A site built largely from helices poses a problem of fit: most of its backbone groups are already hydrogen bonded, so a binder must work mainly with side chains, covering the greasy ones without stranding the charged ones away from water. The target here was an importin N-terminal domain-containing protein from Bilateria, possibly a single domain of it.

Target sequence: MCAAWYMVHKIIGFAPSLLQVVMTASLDMPVRQAGAIYLKNLVVQFWQEKEPPPQTQPQPQPLPFHIHEQDRAMVRDALVDAMVHAPELIRVQLSSCLGCVLKYDFPGRWTGAVDKVSIYLQSPESAGWAGALLALYTLVKNYE

The starting design was a helical minibinder of 63 residues: MSEKKLKKIRKKMLKLFPEFIKFLKALEKLMKKGGNSDEKKKIRREFRDKIHHRFYKAIIEVV

A model of the two together, with the target as the first chain:
């Protein structure tokens, strides 16, 4: 296994690109599900902002990685829409992502999440209700 | 899940939304003021005590 594999998740745009794969209905379900699982694991591992370790040993300690704010903003902007439109198997993985994102970013960094859930629940389009309800459950569970 | 069950749960959740929005606005106001962690914990506890059980009980059929 080459070192390039360990660096792919650090590329700016990677997390939003995974979410784009997940949202692409023309891709085969196993591909979309693999993307959703990868995105969930990436978010669980690297969403939290991390401070550099104390400078007790200047080198060669590896720097901690977390997902860049530009990518975090793009993921936040799309995540509720993705849950609403996703099939059930994918939606389960996205709810784990949402729970993690809410833990660190809601409401201080993500002021529109509840409004978006509300819009989908108030819509007469019943196809989006299951996803919107799961998003709402995830929001409520965040405060248990 | 059946469409009838989904419609019932949606109706219950829409009734609870005003209280949830009230909580969110209180928390946003606190975040803008620069509230400390104790103030944030108090608001989270108030939400949990007042709203979480009602939301959770109504929505467990979805999960």

Every structure and binding outcome was computed, and none came from measurement. Each variant was made from the best design so far, the incumbent, and its edits were kept only if it scored above that design. Residues numbered up to 63 below are the binder's, and those above 100 are the target's.

Variant 1 changed Arg10 to Glu and Glu28 to Asp, both in helix 1. The starting design had no reliable placement on the target, so neither old residue had assignable contacts. The calculation disfavored the variant. Its own placement was also uncertain, leaving no structural explanation.

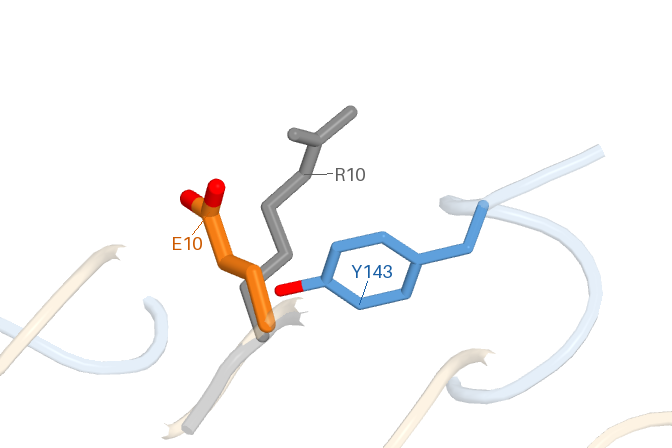
Arg10 to Glu is shown with target Tyr143, the old binder laid onto the new pose, with the old side chain gray, the new one orange and the target blue. Each close-up shows one of several predicted models, with close polar atoms joined by dashes; the text counts only contacts that most of the models share.

Variant 2 combined Ile9 to Phe and Arg10 to Leu in helix 1 with Val63 to Phe at the chain's end, all without known partners. It scored below the incumbent. The added hydrophobic surface produced no definite binding mode.

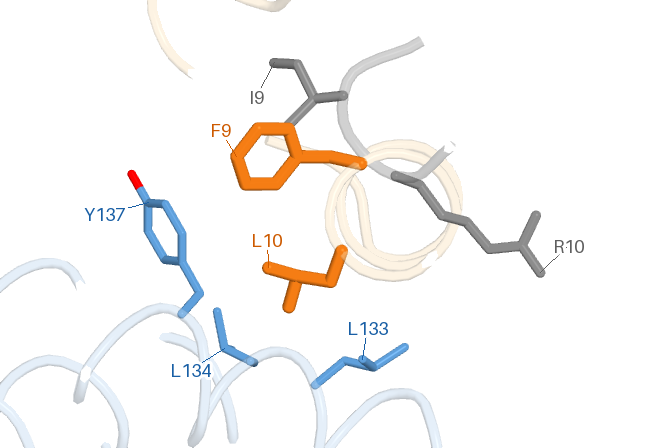
Arg10 to Leu and Ile9 to Phe are shown with target Leu133, Leu134 and Tyr137, the old binder laid onto the new pose.

Variant 3 replaced two aromatic residues whose contacts were unknown, changing Phe47 to Leu in helix 2 and Tyr56 to Glu in helix 3. It scored about level with the incumbent, and the complex remained unresolved.

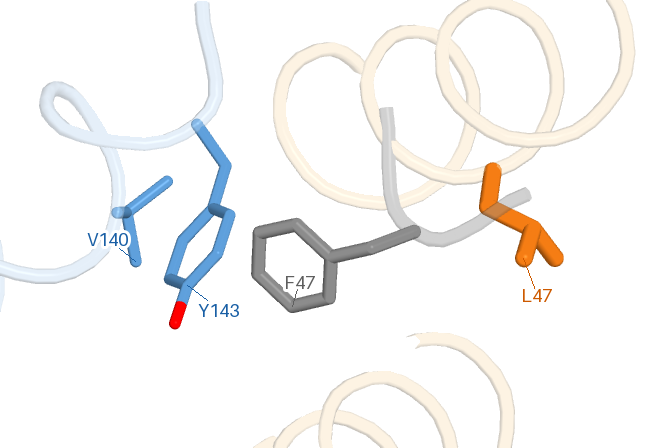
Phe47 to Leu is shown with target Val140 and Tyr143.

In variant 4, Leu6 to Phe in helix 1 accompanied Phe47 to Ile, again with no established contacts. The pair was disfavored. Without a trustworthy pose, the loss could not be traced to either position.

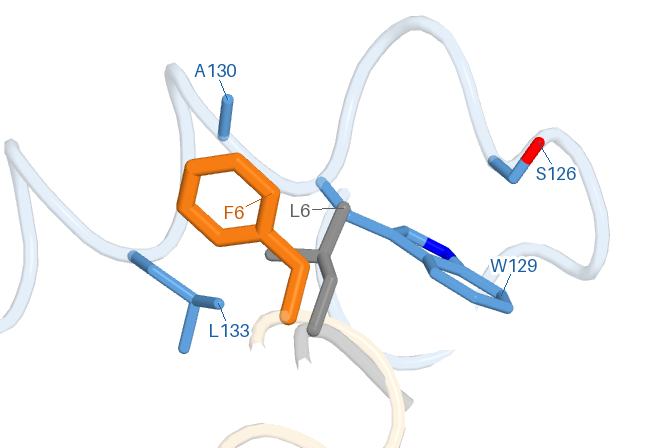
Leu6 to Phe is shown with target Ser126, Trp129, Ala130 and Leu133.

Variant 5 made Leu6 to Tyr and, in helix 3, Ile59 to Ala on the same unplaced design. The calculation showed no clear preference, and the binder's position stayed in doubt.

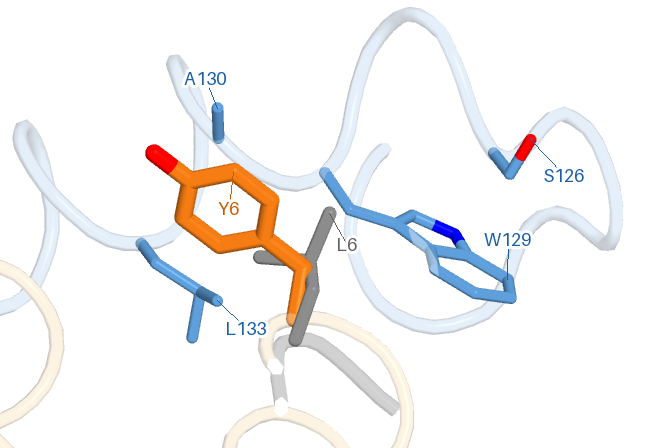
Leu6 to Tyr is shown with target Ser126, Trp129, Ala130 and Leu133.

Variant 6 changed Lys7 to Val and Phe17 to Tyr, two helix 1 residues with no assigned partners. It scored much like the incumbent. Removing a charge and adding a hydroxyl did not settle the pose.

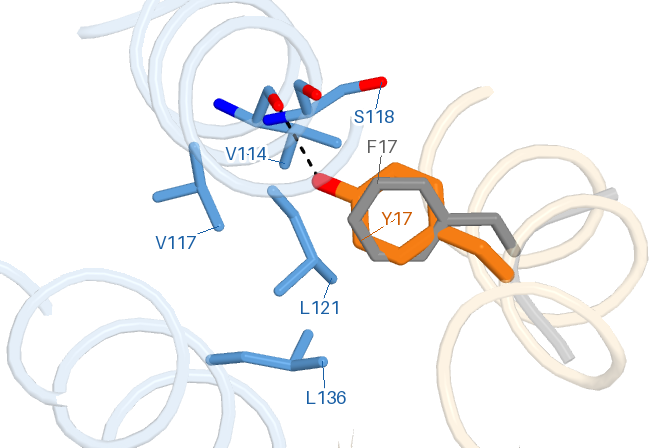
Phe17 to Tyr is shown with target Val114, Ser118, Leu121 and Leu136.

Variant 7 paired Leu24 to Val in helix 1 with Val62 to Met in helix 3, neither old residue having defined contacts. It scored above the starting design and became the incumbent. A credible pose emerged, with Val24 against target Phe106 and Val114, and Met62 against Leu133. A shorter side chain at one end of the site and a longer, flexible one at the other may have helped the helices seat, although their contributions were not separated.

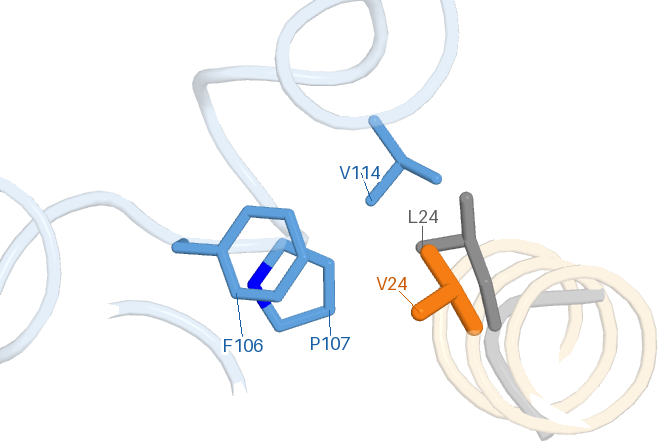
Leu24 to Val is shown with target Phe106, Pro107 and Val114.

Variant 8 introduced Arg10 to Tyr and Arg48 to His. Arg10 had hydrogen bonded to the target backbone at Leu121, Gln122 and Ser123 while lying against Trp129, whereas Arg48 in helix 2 had only grazed Tyr143. The calculation strongly disfavored the variant. The defined pose disappeared, plausibly because tyrosine could not reproduce the spread of hydrogen bond donors on arginine's guanidinium group.

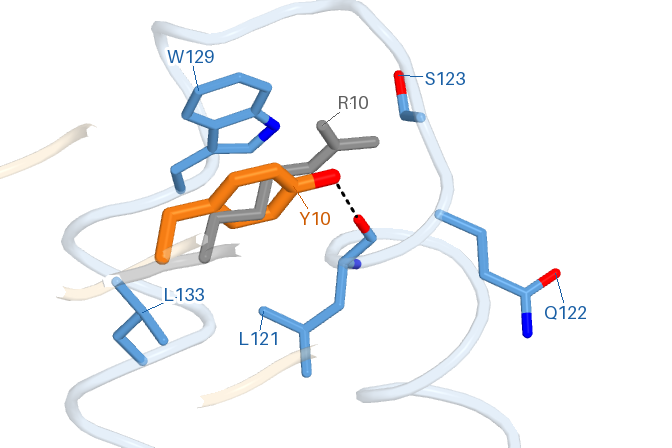
Arg10 to Tyr is shown with target Leu121, Gln122, Ser123 and Trp129.

Variant 9 carried Arg10 to Glu, Leu14 to Ile and Lys25 to Met along helix 1. Besides the backbone bonds of Arg10, these positions had supplied packing from Leu14 on target Leu121 and Gln122, and a salt bridge from Lys25 to Asp115. It scored far below the incumbent and could no longer be placed reliably. Glutamate could not donate arginine's hydrogen bonds, nor methionine pair with a carboxylate, so lost polar anchoring was a likely cause.

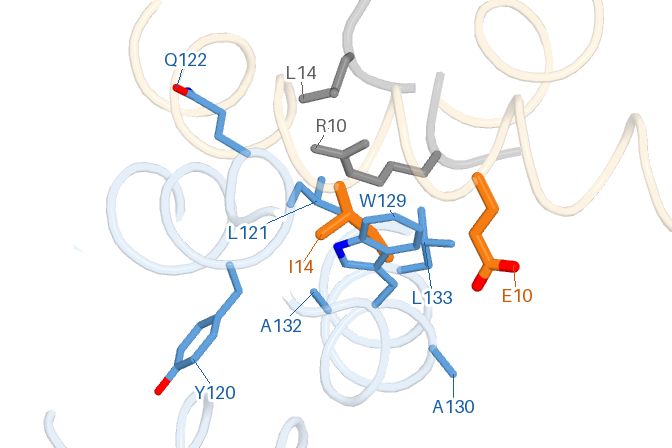
Arg10 to Glu and Leu14 to Ile are shown with target Leu121, Gln122 and Trp129, the variant laid onto the earlier design's pose.

Variant 10 changed Leu6 to Val and Phe23 to Tyr in helix 1. Leu6 had rested on target Trp129 and Ala130, and Phe23 on Tyr143. The result was essentially a tie, and the incumbent stayed. Val6 kept both partners, while Tyr23 made no lasting contact. Elsewhere Leu27 left Tyr143, but His52 reached that ring and the backbone of Val140, suggesting that gains offset losses.

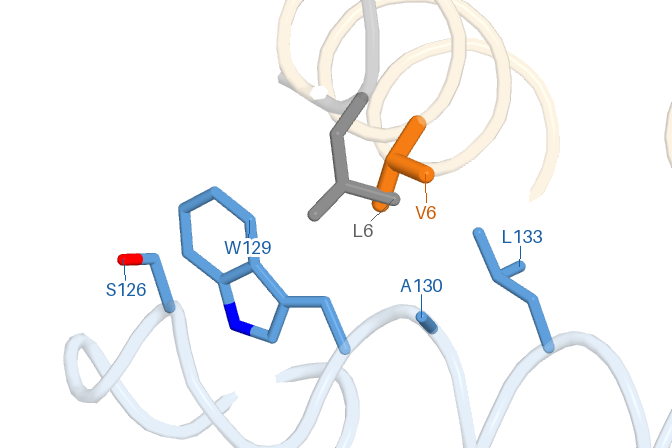
Leu6 to Val is shown with target Trp129, Ala130 and Leu133.

Variant 11 altered helix 3 through His52 to Ala, Phe55 to Leu and Ile59 to Leu. His52 had touched target Val140, Phe55 both Leu136 and Val140, and Ile59 Tyr137. This set was strongly favored, and all three edits were carried forward. The new residues kept those partners, with Ala52 adding Tyr143 and Leu59 adding Leu136. Phe47 also reached Phe106, Arg48 settled on Tyr143 and Tyr56 met Glu144, while Phe23 and Leu27 left Tyr143. Reduced bulk may have let helices 2 and 3 fit more closely, but no single edit could be credited.

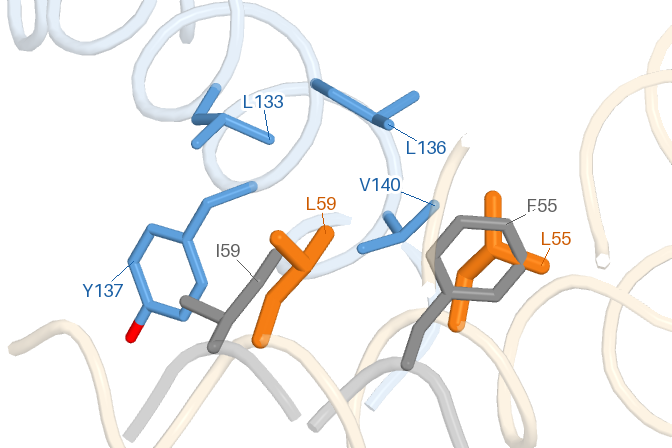
Ile59 to Leu and Phe55 to Leu are shown with target Leu133, Leu136, Tyr137 and Val140.

Variant 12 made Phe17 to Leu and Met31 to Lys in helix 1. Phe17 had nestled among target Val114, Ser118, Leu121 and Leu136, and Met31 had covered Pro107. The variant scored far below the incumbent. Leu17 retained only Ser118, Lys31 shifted to Gly108, and Phe47 lost Phe106. Thinner packing at position 17, a charge beside the nonpolar proline, or both could have been responsible.

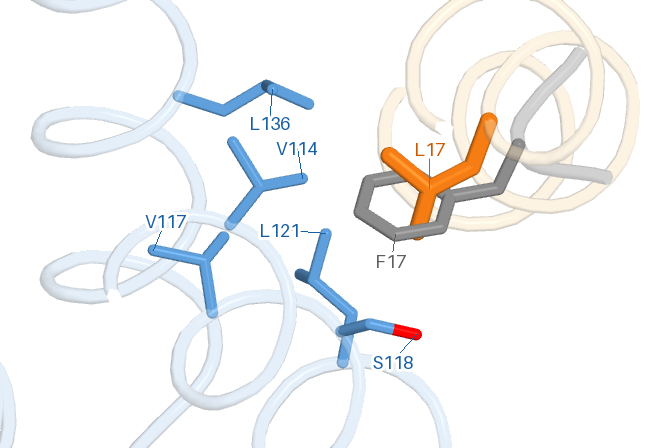
Phe17 to Leu is shown with target Val114, Ser118, Leu121 and Leu136.

Variant 13 comprised Leu6 to Ala, Leu14 to Ile and Val63 to Asn. Leu6 had contacted target Trp129, Ala130 and Leu133, Leu14 had met Leu121 and Gln122, and Val63 had leaned on Tyr137. It was heavily disfavored. All three replacements merely brushed the target, and a new hydrogen bond from Glu3 to Ser126 evidently did not compensate. Shortening, rebranching and added polarity probably loosened this end of the interface between them.

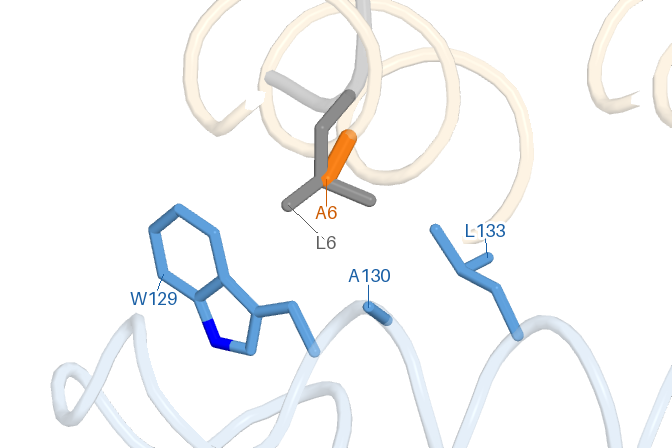
Leu6 to Ala is shown with target Trp129, Ala130 and Leu133.

In variant 14, Ile9 to Leu changed a residue lying on target Leu133, and Phe17 to His changed the ring among Val114, Ser118, Leu121 and Leu136. It scored below the incumbent. Leu9 still met Leu133, whereas His17 hydrogen bonded to Ser118 but gave up the aliphatic neighbors. A polar ring seemed a poor match for this mostly greasy patch, even with a hydrogen bond available.

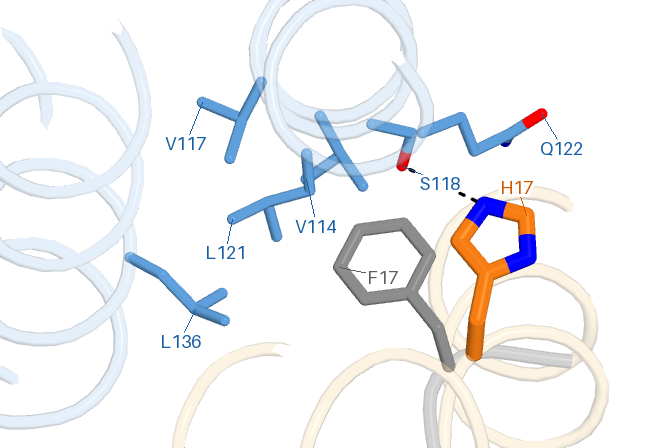
Phe17 to His is shown with target Val114, Ser118, Leu121 and Leu136.

Variant 15 brought together Lys7 to His and Phe47 to Tyr. Lys7 had skimmed target Trp129, and Phe47 had bridged Phe106 and Tyr143. The calculation disfavored it by a wide margin. His7 engaged Trp129, but Tyr47 kept only Tyr143, from which Arg48 and Ala52 both withdrew. The added hydroxyl may have disturbed this aromatic cluster, though an effect of His7 was not excluded.

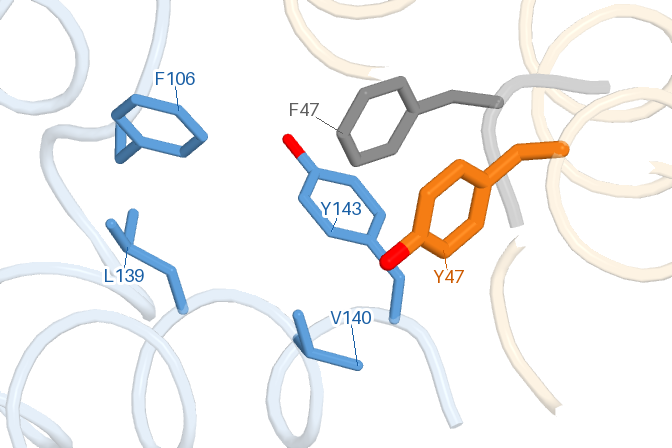
Phe47 to Tyr is shown with target Phe106, Leu139, Val140 and Tyr143.

Variant 16 combined Phe17 to Leu with Leu27 to Phe in helix 1. Phe17 had contacted target Val114, Ser118, Leu121 and Leu136, and Leu27 only Pro107. It scored above the incumbent and replaced it. Leu17 again kept just Ser118, but Phe27 spanned Phe106, Pro107 and Tyr143, while Glu28 gained Pro107 and Ile60 gained Tyr137. The new ring plausibly outweighed any packing lost at position 17. Leucine there was thus tolerable in this setting, which cast suspicion on Met31 to Lys in variant 12.

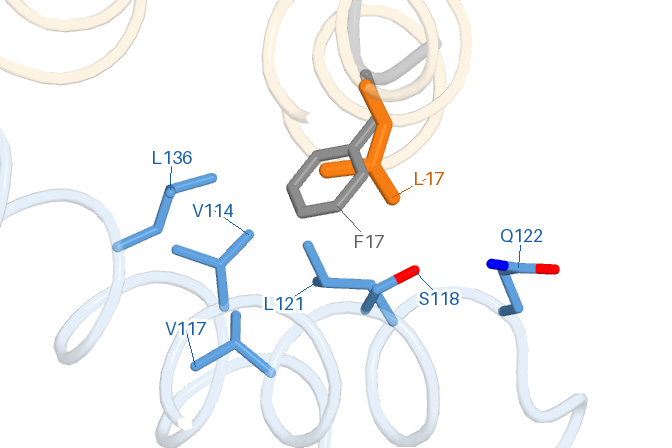
Phe17 to Leu is shown with target Val114, Ser118, Leu121, Gln122 and Leu136.

Variant 17 changed Ala52 to Lys and Leu55 to Met in helix 3. Ala52 had sat against target Val140 and Tyr143, and Leu55 against Leu136 and Val140. The pair was disfavored. Met55 preserved its partners, but Lys52 made only glancing contact with Val140, Tyr143 and Glu144, and both Phe27 and Phe47 lost Phe106. A long, charged side chain probably fitted poorly where alanine had allowed close approach.

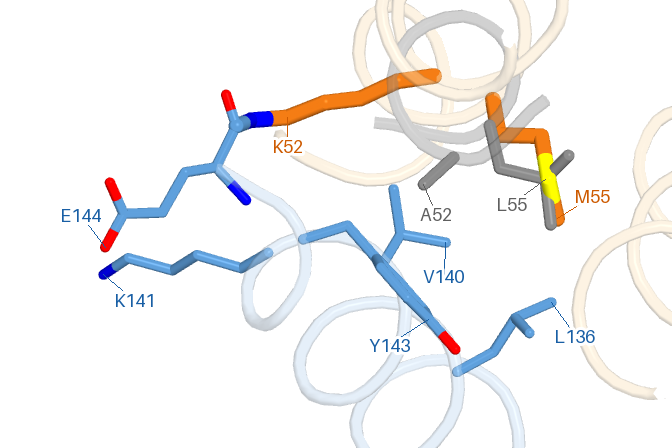
Leu55 to Met and Ala52 to Lys are shown with target Leu136, Val140, Tyr143 and Glu144.

Variant 18 carried Phe47 to Lys, Arg48 to Lys and Met62 to Tyr. Phe47 had touched target Phe106 and Tyr143, Arg48 had lain on Tyr143, and Met62 had stretched across Leu133, Leu134 and Tyr137. It scored far below the incumbent. Lys47 found no stable partner, Lys48 scarcely reached Tyr143, and Tyr62 held only Leu133. Lysine presumably could not replace the aromatic packing, and a rigid ring may have followed the surface less well than methionine.

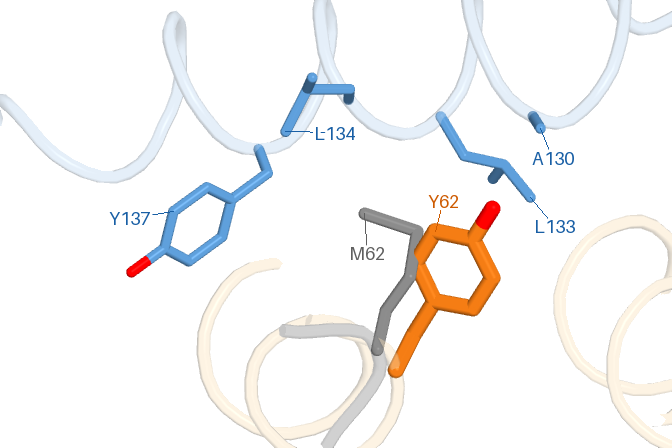
Met62 to Tyr is shown with target Ala130, Leu133, Leu134 and Tyr137.

Variant 19 made Ala52 to Thr and Leu55 to Val, where the old residues had shared target Val140 and touched Tyr143 and Leu136, respectively. The calculation favored neither design, so the incumbent stood. Both replacements kept those contacts. Target Glu144 gained a salt bridge from Arg48 and a hydrogen bond from His53 but lost its bond to Tyr56, and Phe47 left Phe106. Compact, branched residues appeared acceptable here, with the surrounding changes roughly cancelling.

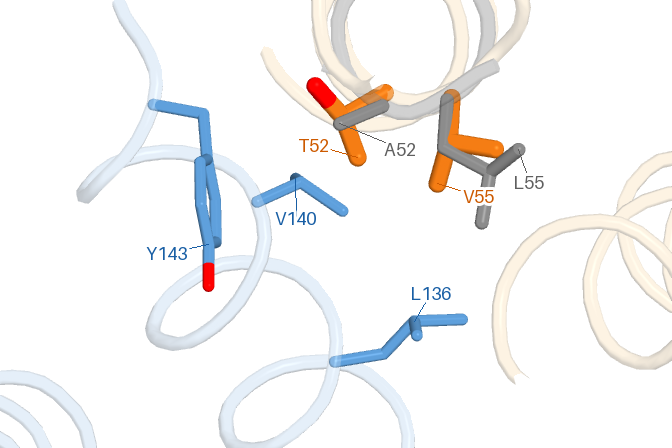
Ala52 to Thr and Leu55 to Val are shown with target Leu136, Val140 and Tyr143.

The best design overall was variant 16, which scored far above the start and had a confidently predicted interface. It had accumulated Phe17 to Leu, Leu24 to Val, Leu27 to Phe, His52 to Ala, Phe55 to Leu, Ile59 to Leu and Val62 to Met.

Final sequence: MSEKKLKKIRKKMLKLLPEFIKFVKAFEKLMKKGGNSDEKKKIRREFRDKIAHRLYKALIEMV

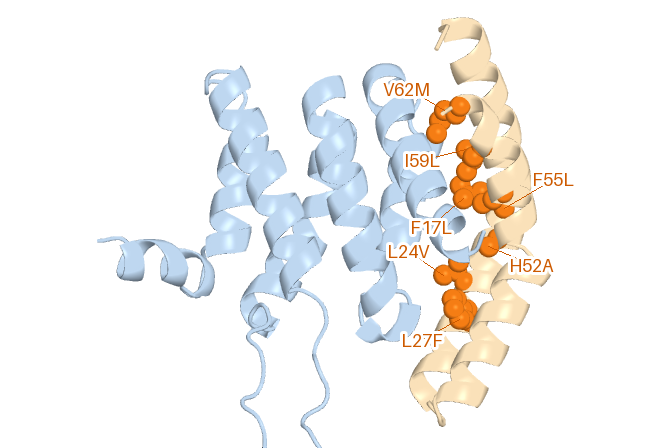
The whole final complex is shown with the target pale blue, the binder pale orange and the side chains that differ from the start as orange spheres.

The predictions favored a closely fitted hydrophobic face with a few polar anchors, although edits always came in groups and each positional preference was therefore an inference. On helix 1, Arg10 bonded to the target backbone at Leu121 through Ser123, and every variant replacing it was disfavored. Lys25 paired with Asp115. Aliphatic residues at binder positions 6, 9, 13 and 14 covered the region around target Leu121, Trp129 and Leu133, while Phe20 bridged Val114, Leu136 and Val140. The patch formed by target Phe106, Pro107 and Tyr143 was best served by phenylalanine at 27 and 47, a compact Val24 and a nonpolar Met31.

On helix 3, the predictions favored a small residue at 52, moderate aliphatic side chains at 55 and 59, and a flexible methionine at 62, which together with Tyr56 lined the target from Leu133 to Glu144. The changes to avoid, on the evidence of the disfavored combinations, were lysine at 31, 47 or 52, histidine at 17, tyrosine at 47 or 62, thinner nonpolar packing at 6, 14 and 63, and loss of the arginine at 10.